The target is an MTH865-like family protein from Methanobacterium, or possibly one domain of it. The site in question brings together helical surfaces, a short strand and nearby loops, and the binder is a nanobody of 126 residues.

Target sequence: MGIDEELHDRIVNALKGADFPINNYNKLMESFPHGRGGVCRAPGFEITVEDAITSLVEEDFPFNNAEDVAHVVIKRIRRGGIM

Starting nanobody: EVQLVESGGGLVQPGGSLRLSCAASGRTSSISSMAWFRQAPGQEREFVAGITWPIRVKLYADSVRGRFTNSRDNSKNTLYLQMNSLRAEDTAVYYCAATTRRIDPFDQSEGDFDYWGQGTLVTVSS

A model of the two together, with the target as the first chain:
Amino acid sequence: MGIDEELHDRIVNALKGADFPINNYNKLMESFPHGRGGVCRAPGFEITVEDAITSLVEEDFPFNNAEDVAHVVIKRIRRGGIM
Amino acid sequence: EVQLVESGGGLVQPGGSLRLSCAASGRTSSISSMAWFRQAPGQEREFVAGITWPIRVKLYADSVRGRFTNSRDNSKNTLYLQMNSLRAEDTAVYYCAATTRRIDPFDQSEGDFDYWGQGTLVTVSS
């Protein structure tokens, strides 16, 4: 299982009960189980919720489901490394 | 440019612990990632652990996850590798590496890093 798949699954699971659509950073942050202080952790990697969400821009909102959040977050994190 | 100096290597028994340090100097504000690599005799240099910023992703090789912890002290421009539960297979020369290029935080390889220290030897033997 690749790191992308594992991070994707962790984000989706963390947002399983979230109240979509999510229109802004604050609602997204509150939707994670531990909020701003949370850590998205898996074997072999670690990123804070705050760091992941800070990579998003206003054009990324709204999110209609947890899968969209995971996709965009991972895309932003990786594009930041490419640019 | 960036200069890296590793320290903290030595001889340690299996199950023991060791902490490596890497001091960075020069244009350290330009650094976007630092990592540890290691090379055992007769083997290719392999990724061990890395940290990126400003998005702080910590990445670990499967062989060290749960045993090694990578951390950074920005005030001292120092990268630390805390190595616990050491095994004979951890015996290697450990290298600190840094880059000023933006890299993929989830796919860190030797070619991503432009600056290298001289290495510090870690020997795990009873």
């Amino acid at each position: 299982m690749g790191i992308d798949e594992e991070l994707h699954d962790r984000i989706v699971n963390a947002l399983k009960g979230a109240d979509f659509p999510i229109n802004n950073y604050n609602k997204l942050m509150e939707s994670f189980p531990h909020g701003r202080g949370g850590v998205c952790r898996a074997p072999g990697f670690e990123i804070t919720v705050e760091d992941a969400i800070t990579s998003l821009v206003e054009e990324d909102f709204p999110f209609n489901n947890a899968e969209d959040v995971a996709h965009v977050v991972i895309k932003r994190i990786r594009r930041g490394g490419i640019m | 440019e960036v200069q890296l100096v590793e320290s903290g290597g030595g001889l340690v028994q299996p199950g023991g612990s060791l902490r490596l340090s890497c001091a960075a100097s020069g244009r350290t504000s330009s650094i976007s990632s630092m990592a540890w690599f290691r090379q055992a005799p007769g083997q290719e240099r392999e990724f061990v652990a890395g940290i990126t910023w400003p998005i702080r992703v910590k990445l670990y090789a499967d062989s060290v996850r749960g045993r090694f912890t990578n951390s950074r002290d920005n005030s001292k421009n120092t990268l630390y590798l805390q190595m616990n539960s050491l095994r004979a297979e951890d015996t290697a020369v450990y290298y600190c590496a840094a880059t000023t290029r933006r890299i993929d935080p989830f796919d860190q390889s030797e070619g991503d890093f432009d600056y290298w220290g001289q290495g510090t030897l870690v020997t795990v033997s009873s």

Residues are numbered sequentially along each chain, without an antibody numbering scheme. All structures and binding outcomes here are computed, and none is measured. Each variant is built on and compared with the reference, the best design up to that point. The first reference is the starting nanobody, which has no reliably modelled position on the target.

What happens when Arg56Tyr in CDR2 is paired with Ile103Ser in CDR3? The variant underperforms in silico. It gives up a positive charge and a hydrophobic side chain together, and since neither design docks reliably, contacts cannot show which change matters.

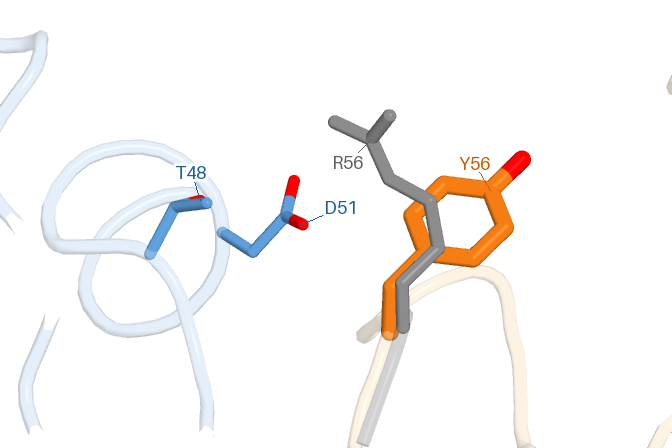
Arg56Tyr near target Thr48 and Asp51, with the old side chain gray, the new one orange and target residues blue, as in all the close-ups. The close-ups each come from a single predicted structure, whose polar contacts are dashed; the text follows the consensus of the predictions, so the two can differ.

How does Lys58His in CDR2 fare? Predicted binding is about the same, and the reference stays. The variant does take up a defined pose, with His58 resting against target Glu46 and forming a backbone-to-backbone hydrogen bond to it. Such a bond needs no particular side chain.

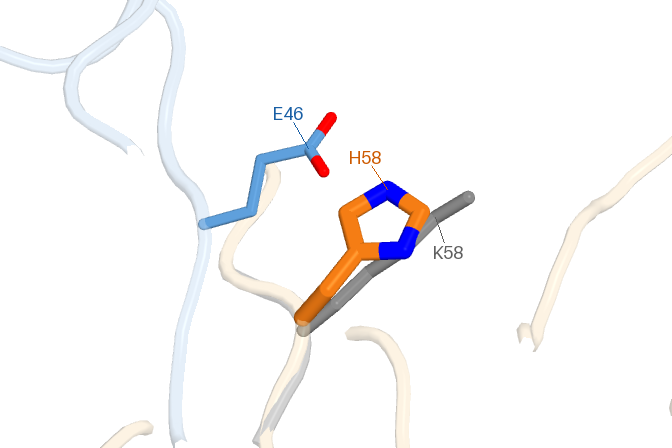
Lys58His beside target Glu46.

What about Val57Asn, one position earlier? It performs on a par with the reference in silico. Asn57 lies against target Phe45 and Ile47, hydrophobic partners that offer little to a polar amide. The starting valine has no dependable contacts for comparison, and the mutation is not kept.

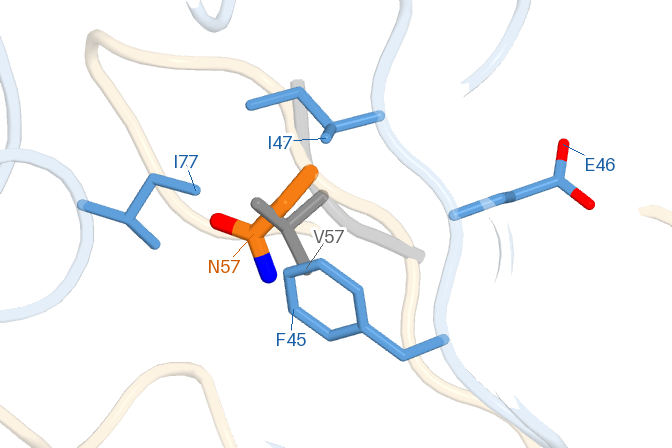
Val57Asn with target Phe45, Glu46, Ile47 and Ile77.

How does Val57Ile do together with Phe106Tyr in CDR3? Predicted binding is weaker. Both side chains grow a little, by a methyl and a hydroxyl respectively, but there is no trustworthy pose in which to separate their effects.

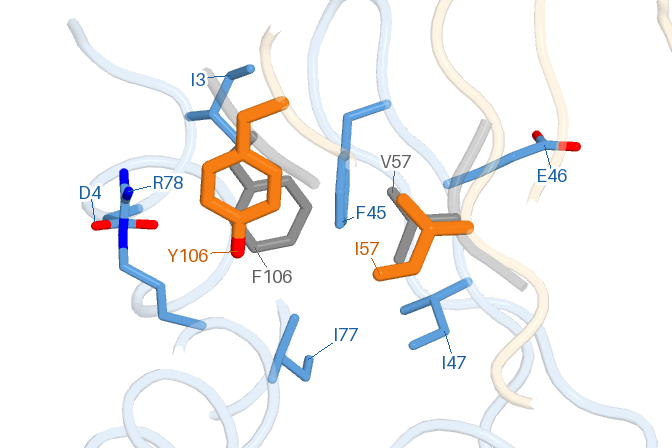
Val57Ile and Phe106Tyr among target Ile3, Asp4, Phe45, Glu46, Ile47, Ile77 and Arg78.

What does Leu59Phe in CDR2 do? This variant underperforms in silico. The position stays hydrophobic but takes on a larger, rigid ring. A poorer fit is conceivable, though neither design is placed well enough to show it.

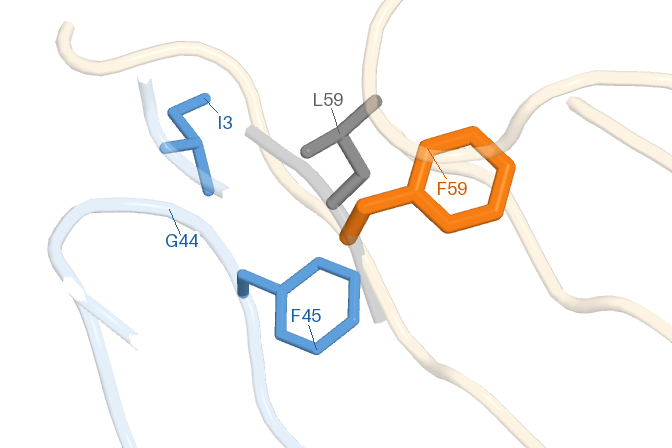
Leu59Phe near target Ile3, Gly44 and Phe45.

What follows from Ile55Leu, also in CDR2? Predicted binding is far stronger, and this variant becomes the reference. Where the isoleucine design had no settled pose, the binder's Leu55 nestles against target Ile47, Asp51, Ser55, Ile77, Gly80 and Gly81. The two side chains are isomers, so shape is the likely cause: leucine branches farther from the backbone and may reach between the two target isoleucines more comfortably.

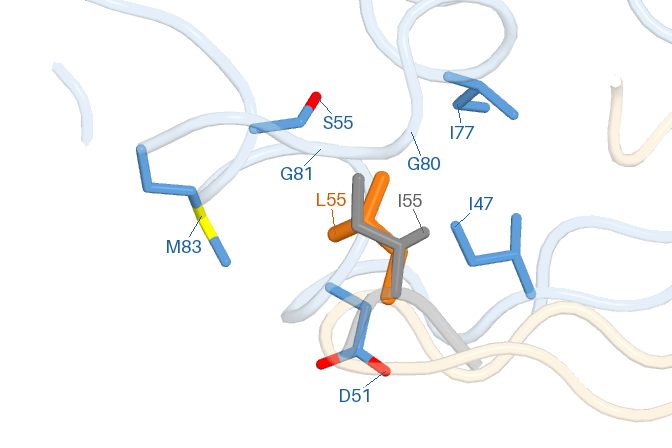
Ile55Leu with target Ile47, Asp51, Ser55, Ile77, Gly80, Gly81 and Met83.

And Leu55Arg at the same position? It underperforms by a wide margin in silico. The leucine's contacts disappear along with the defined pose. Although the acidic target Asp51 is nearby, a long, charged side chain is probably a poor match for a spot lined by Ile47 and Ile77.

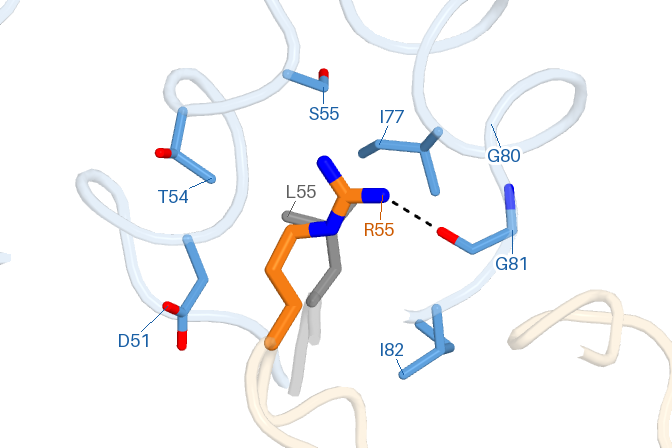
Leu55Arg with target Asp51, Thr54, Ser55, Ile77, Gly80, Gly81 and Ile82.

How does Arg56Ser compare with the reference? Its predicted binding is weaker. Arg56 engages target Asp51 through both a backbone hydrogen bond and a salt bridge, whereas serine keeps only the backbone bond. The binder's Leu55 also loses touch with target Ile77. The arginine thus seems to supply a useful charge pair and may steady its neighbor.

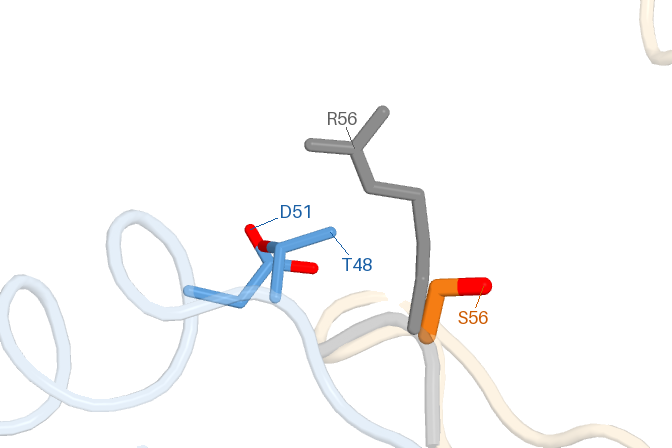
Arg56Ser near target Thr48 and Asp51.

What if Val57Asn is combined with Pro105Ser in CDR3? The variant falls far behind in silico. In the reference, Val57 contacts target Phe45 and Ile47, while Pro105 contacts target Ile77 and Arg78. With both made polar, no reliable pose remains. Val57Asn was neutral earlier, which casts suspicion on losing the proline, but that was in a poorly docked background and does not settle the matter.

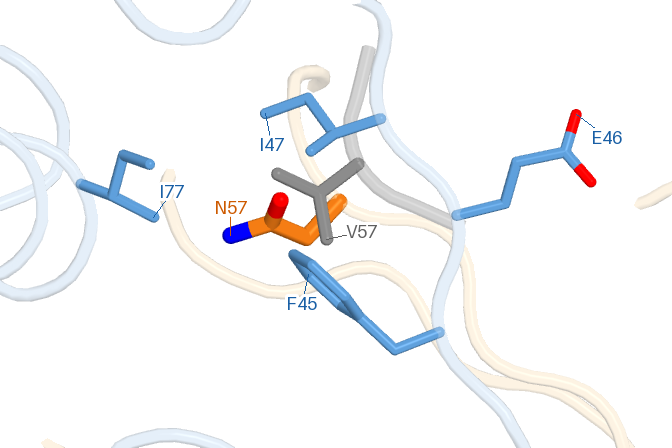
Val57Asn, one of the two mutations, with target Phe45, Glu46, Ile47 and Ile77.

What is the effect of Ser33Ala in CDR1 with Gln108Val in CDR3? The pair outperforms the reference in silico, and both mutations are carried forward. Neither position touches the target consistently, before or after, so contacts do not explain the gain. One or both of these less polar side chains might help shape the loops.

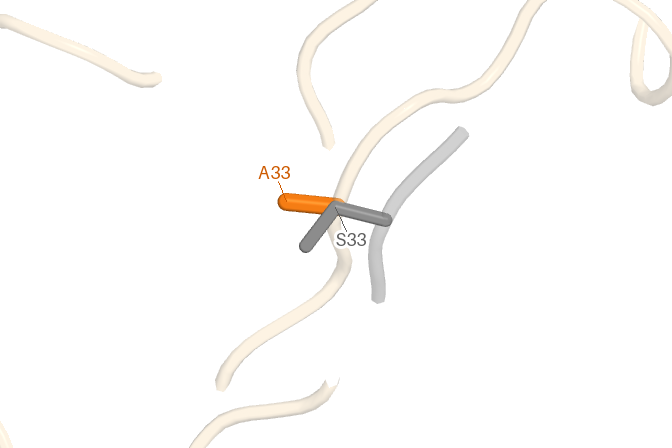
Ser33Ala, with no target residue close enough to draw.

How does Gly111Glu in CDR3 turn out? Predicted binding is essentially unchanged, and the mutation is left behind. Neither residue has a lasting contact with the target, which may be why the added charge is tolerated. A contact between binder Arg102 and target Ile82 disappears without evident cost.

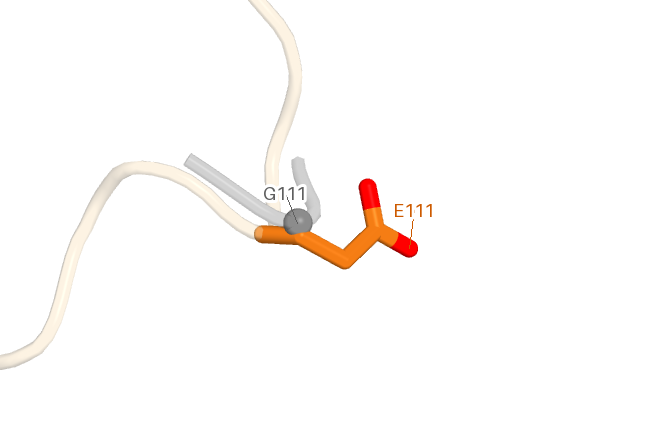
Gly111Glu, with no target residue within drawing range.

What comes of Pro54Asp in CDR2? Predicted binding weakens. Pro54 only grazes target Gly80, while the aspartate contacts target Met83, and binder Leu55 moves out of contact with target Asp51. Proline's value may lie in its rigid backbone, which could hold the loop in shape for Leu55.

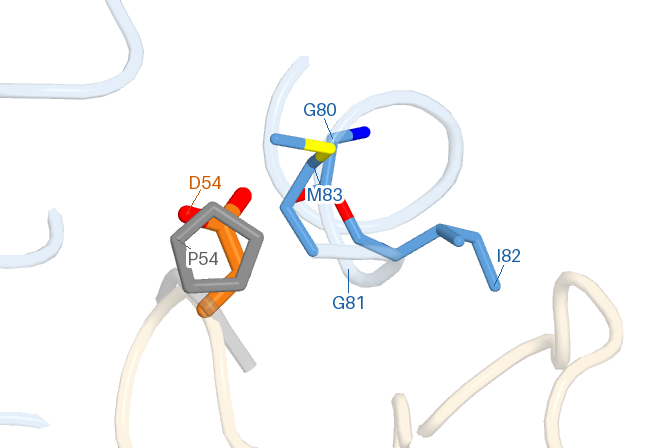
Pro54Asp beside target Gly80, Gly81, Ile82 and Met83.

How do Val57Phe and Lys58Arg perform together? They underperform heavily in silico. Phe57 keeps the valine's contacts with target Phe45 and Ile47 and also reaches Leu7 and Ile77. Arg58 retains the backbone bond to target Glu46 and now leans against that residue.

Elsewhere, binder Leu55 trades target Gly80 for Thr54, binder Leu59 loses target Phe45, and framework Arg65 loses target Gly44. The bulky ring may be shifting the binder out of place, though neither mutation is tested alone. Extra contacts at one position need not improve the whole interface.

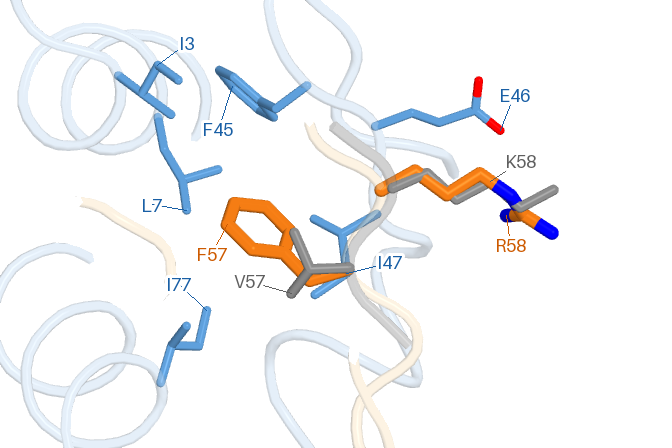
Val57Phe and Lys58Arg with target Ile3, Leu7, Phe45, Glu46, Ile47 and Ile77.

What about Pro105Gly with Phe106Tyr in CDR3? Predicted binding is much weaker, and the variant has no dependable pose. In the reference, Pro105 meets target Ile77 and Arg78, and Phe106 sits among target Ile3, Asp4, Leu7, Phe45, Ile74, Ile77 and Arg78. Glycine could loosen the loop, and tyrosine's hydroxyl could be unwelcome in this largely hydrophobic pocket. Either or both may be responsible.

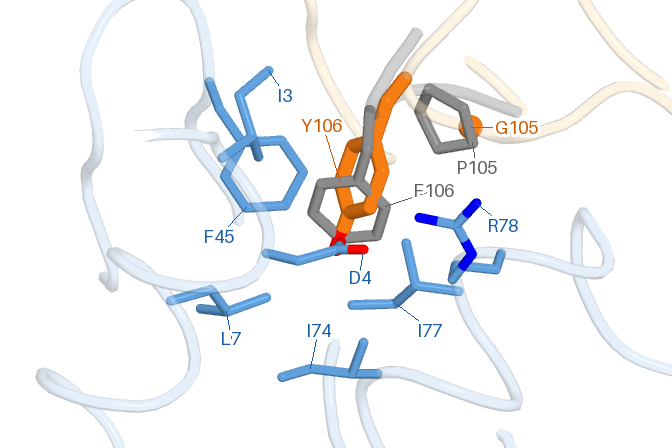
Pro105Gly and Phe106Tyr with target Ile3, Asp4, Leu7, Phe45, Ile74, Ile77 and Arg78.

How does Asp104Leu, in the same loop, fare? It greatly underperforms in silico. Asp104 lies against target Arg78 and forms a salt bridge with it, whereas the leucine variant cannot be placed with confidence. A hydrophobic side chain appears ill suited to this position beside a charged partner.

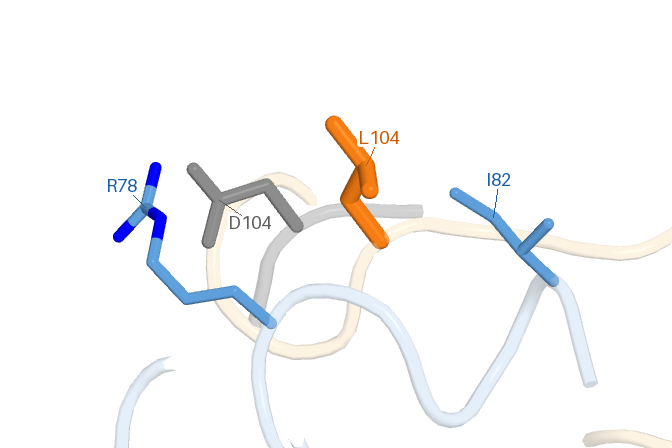
Asp104Leu near target Arg78 and Ile82.

And Asp104Asn? Predicted binding stays about level, so the reference keeps its aspartate. Asparagine loses the salt bridge but remains against target Arg78. Taken with the leucine result, this suggests that a small, polar side chain matters more here than the charge itself.

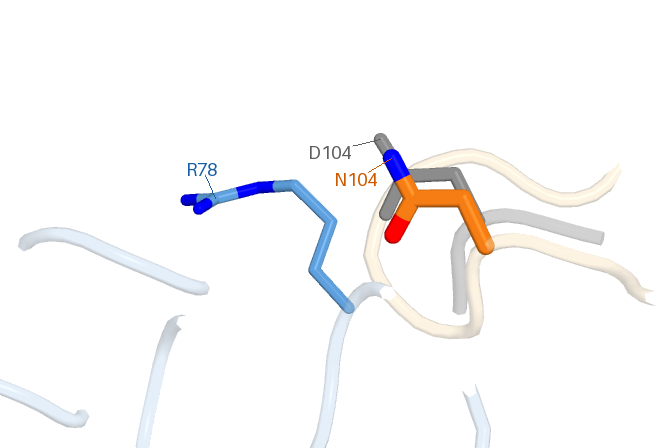
Asp104Asn beside target Arg78.

What does Thr52Val in CDR2 bring? It outperforms the reference in silico and takes its place. Neither side chain makes a persistent target contact. Binder Leu55 even loses target Asp51 and Gly81, and binder Arg102 loses target Ile82, so the contacts do not account for the result. Replacing a hydroxyl with a methyl might improve packing within the nanobody.

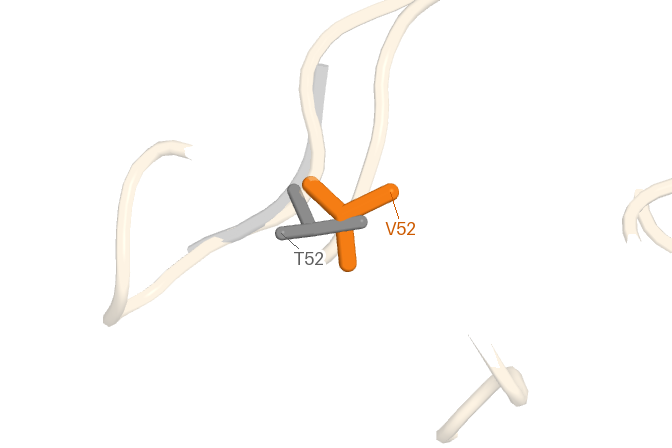
Thr52Val, with no target residue near enough to be shown.

How does Leu59Gln compare? Predicted binding is weaker. Leu59 sits against the ring of target Phe45, while glutamine merely brushes Gly44 and Phe45. Since phenylalanine also did worse here, albeit in the starting design, the position seems to suit a medium-sized aliphatic side chain.

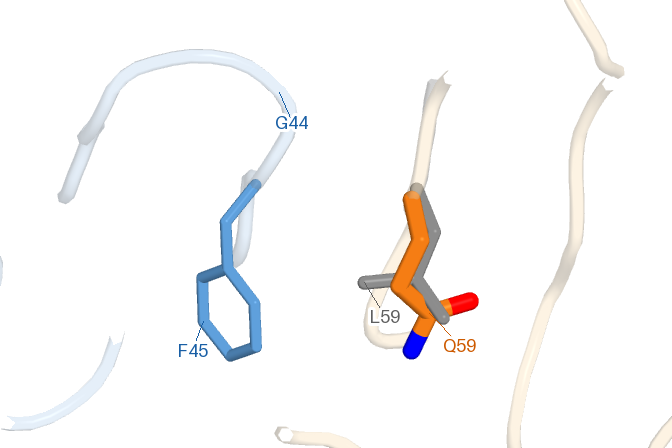
Leu59Gln beside target Gly44 and Phe45.

What happens with Phe106Asp? The variant underperforms severely in silico and loses its defined pose. The phenylalanine ring fills the hollow formed by target Ile3, Leu7, Phe45, Ile74 and Ile77, with Asp4 and Arg78 alongside. Aspartate would probably leave much of that space empty and put a charge among hydrophobic residues.

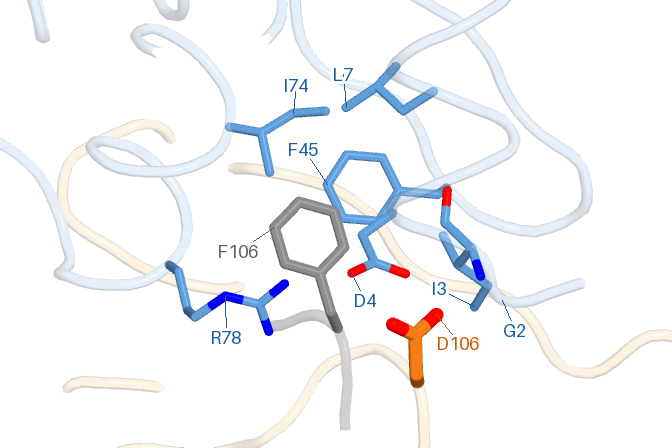
Phe106Asp laid onto the reference's pose, with target Gly2, Ile3, Asp4, Leu7, Phe45, Ile74 and Arg78.

The best design overall carries Ser33Ala, Thr52Val, Ile55Leu and Gln108Val. It far outperforms the starting nanobody in silico, although confidence in its predicted interface is only moderate.

Final nanobody: EVQLVESGGGLVQPGGSLRLSCAASGRTSSISAMAWFRQAPGQEREFVAGIVWPLRVKLYADSVRGRFTNSRDNSKNTLYLQMNSLRAEDTAVYYCAATTRRIDPFDVSEGDFDYWGQGTLVTVSS

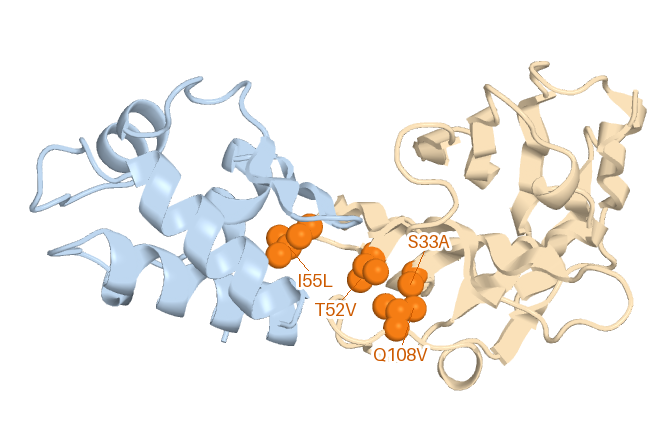
The whole final complex, with the target pale blue, the binder pale orange and the side chains that differ from the start as orange spheres.

For this target, the predictions favor well-fitted hydrophobic side chains from CDR2 and CDR3. Binder position 55 wants leucine, against target Ile47, Ser55 and Ile77, and position 106 wants phenylalanine, in the pocket around target Leu7, Phe45 and Ile74. Binder Val57 and Leu59 cover target Phe45, while the binder's prolines at 54 and 105 appear worth keeping.

Around that core, the predictions favor arginine at binder position 56 for target Asp51, and aspartate or asparagine at 104 for target Arg78. Backbone hydrogen bonds join binder Lys58 to target Glu46 and framework Tyr60 to target Gly44. Away from the interface, valine at 52 is favored, as is the pairing of Ala33 with Val108.

The changes to avoid are arginine or isoleucine at binder position 55, aspartate at 54 or 106, serine at 56, leucine at 104, and glutamine or phenylalanine at 59. Phenylalanine at 57 and tyrosine at 106 also call for caution, though each is tested only alongside another mutation.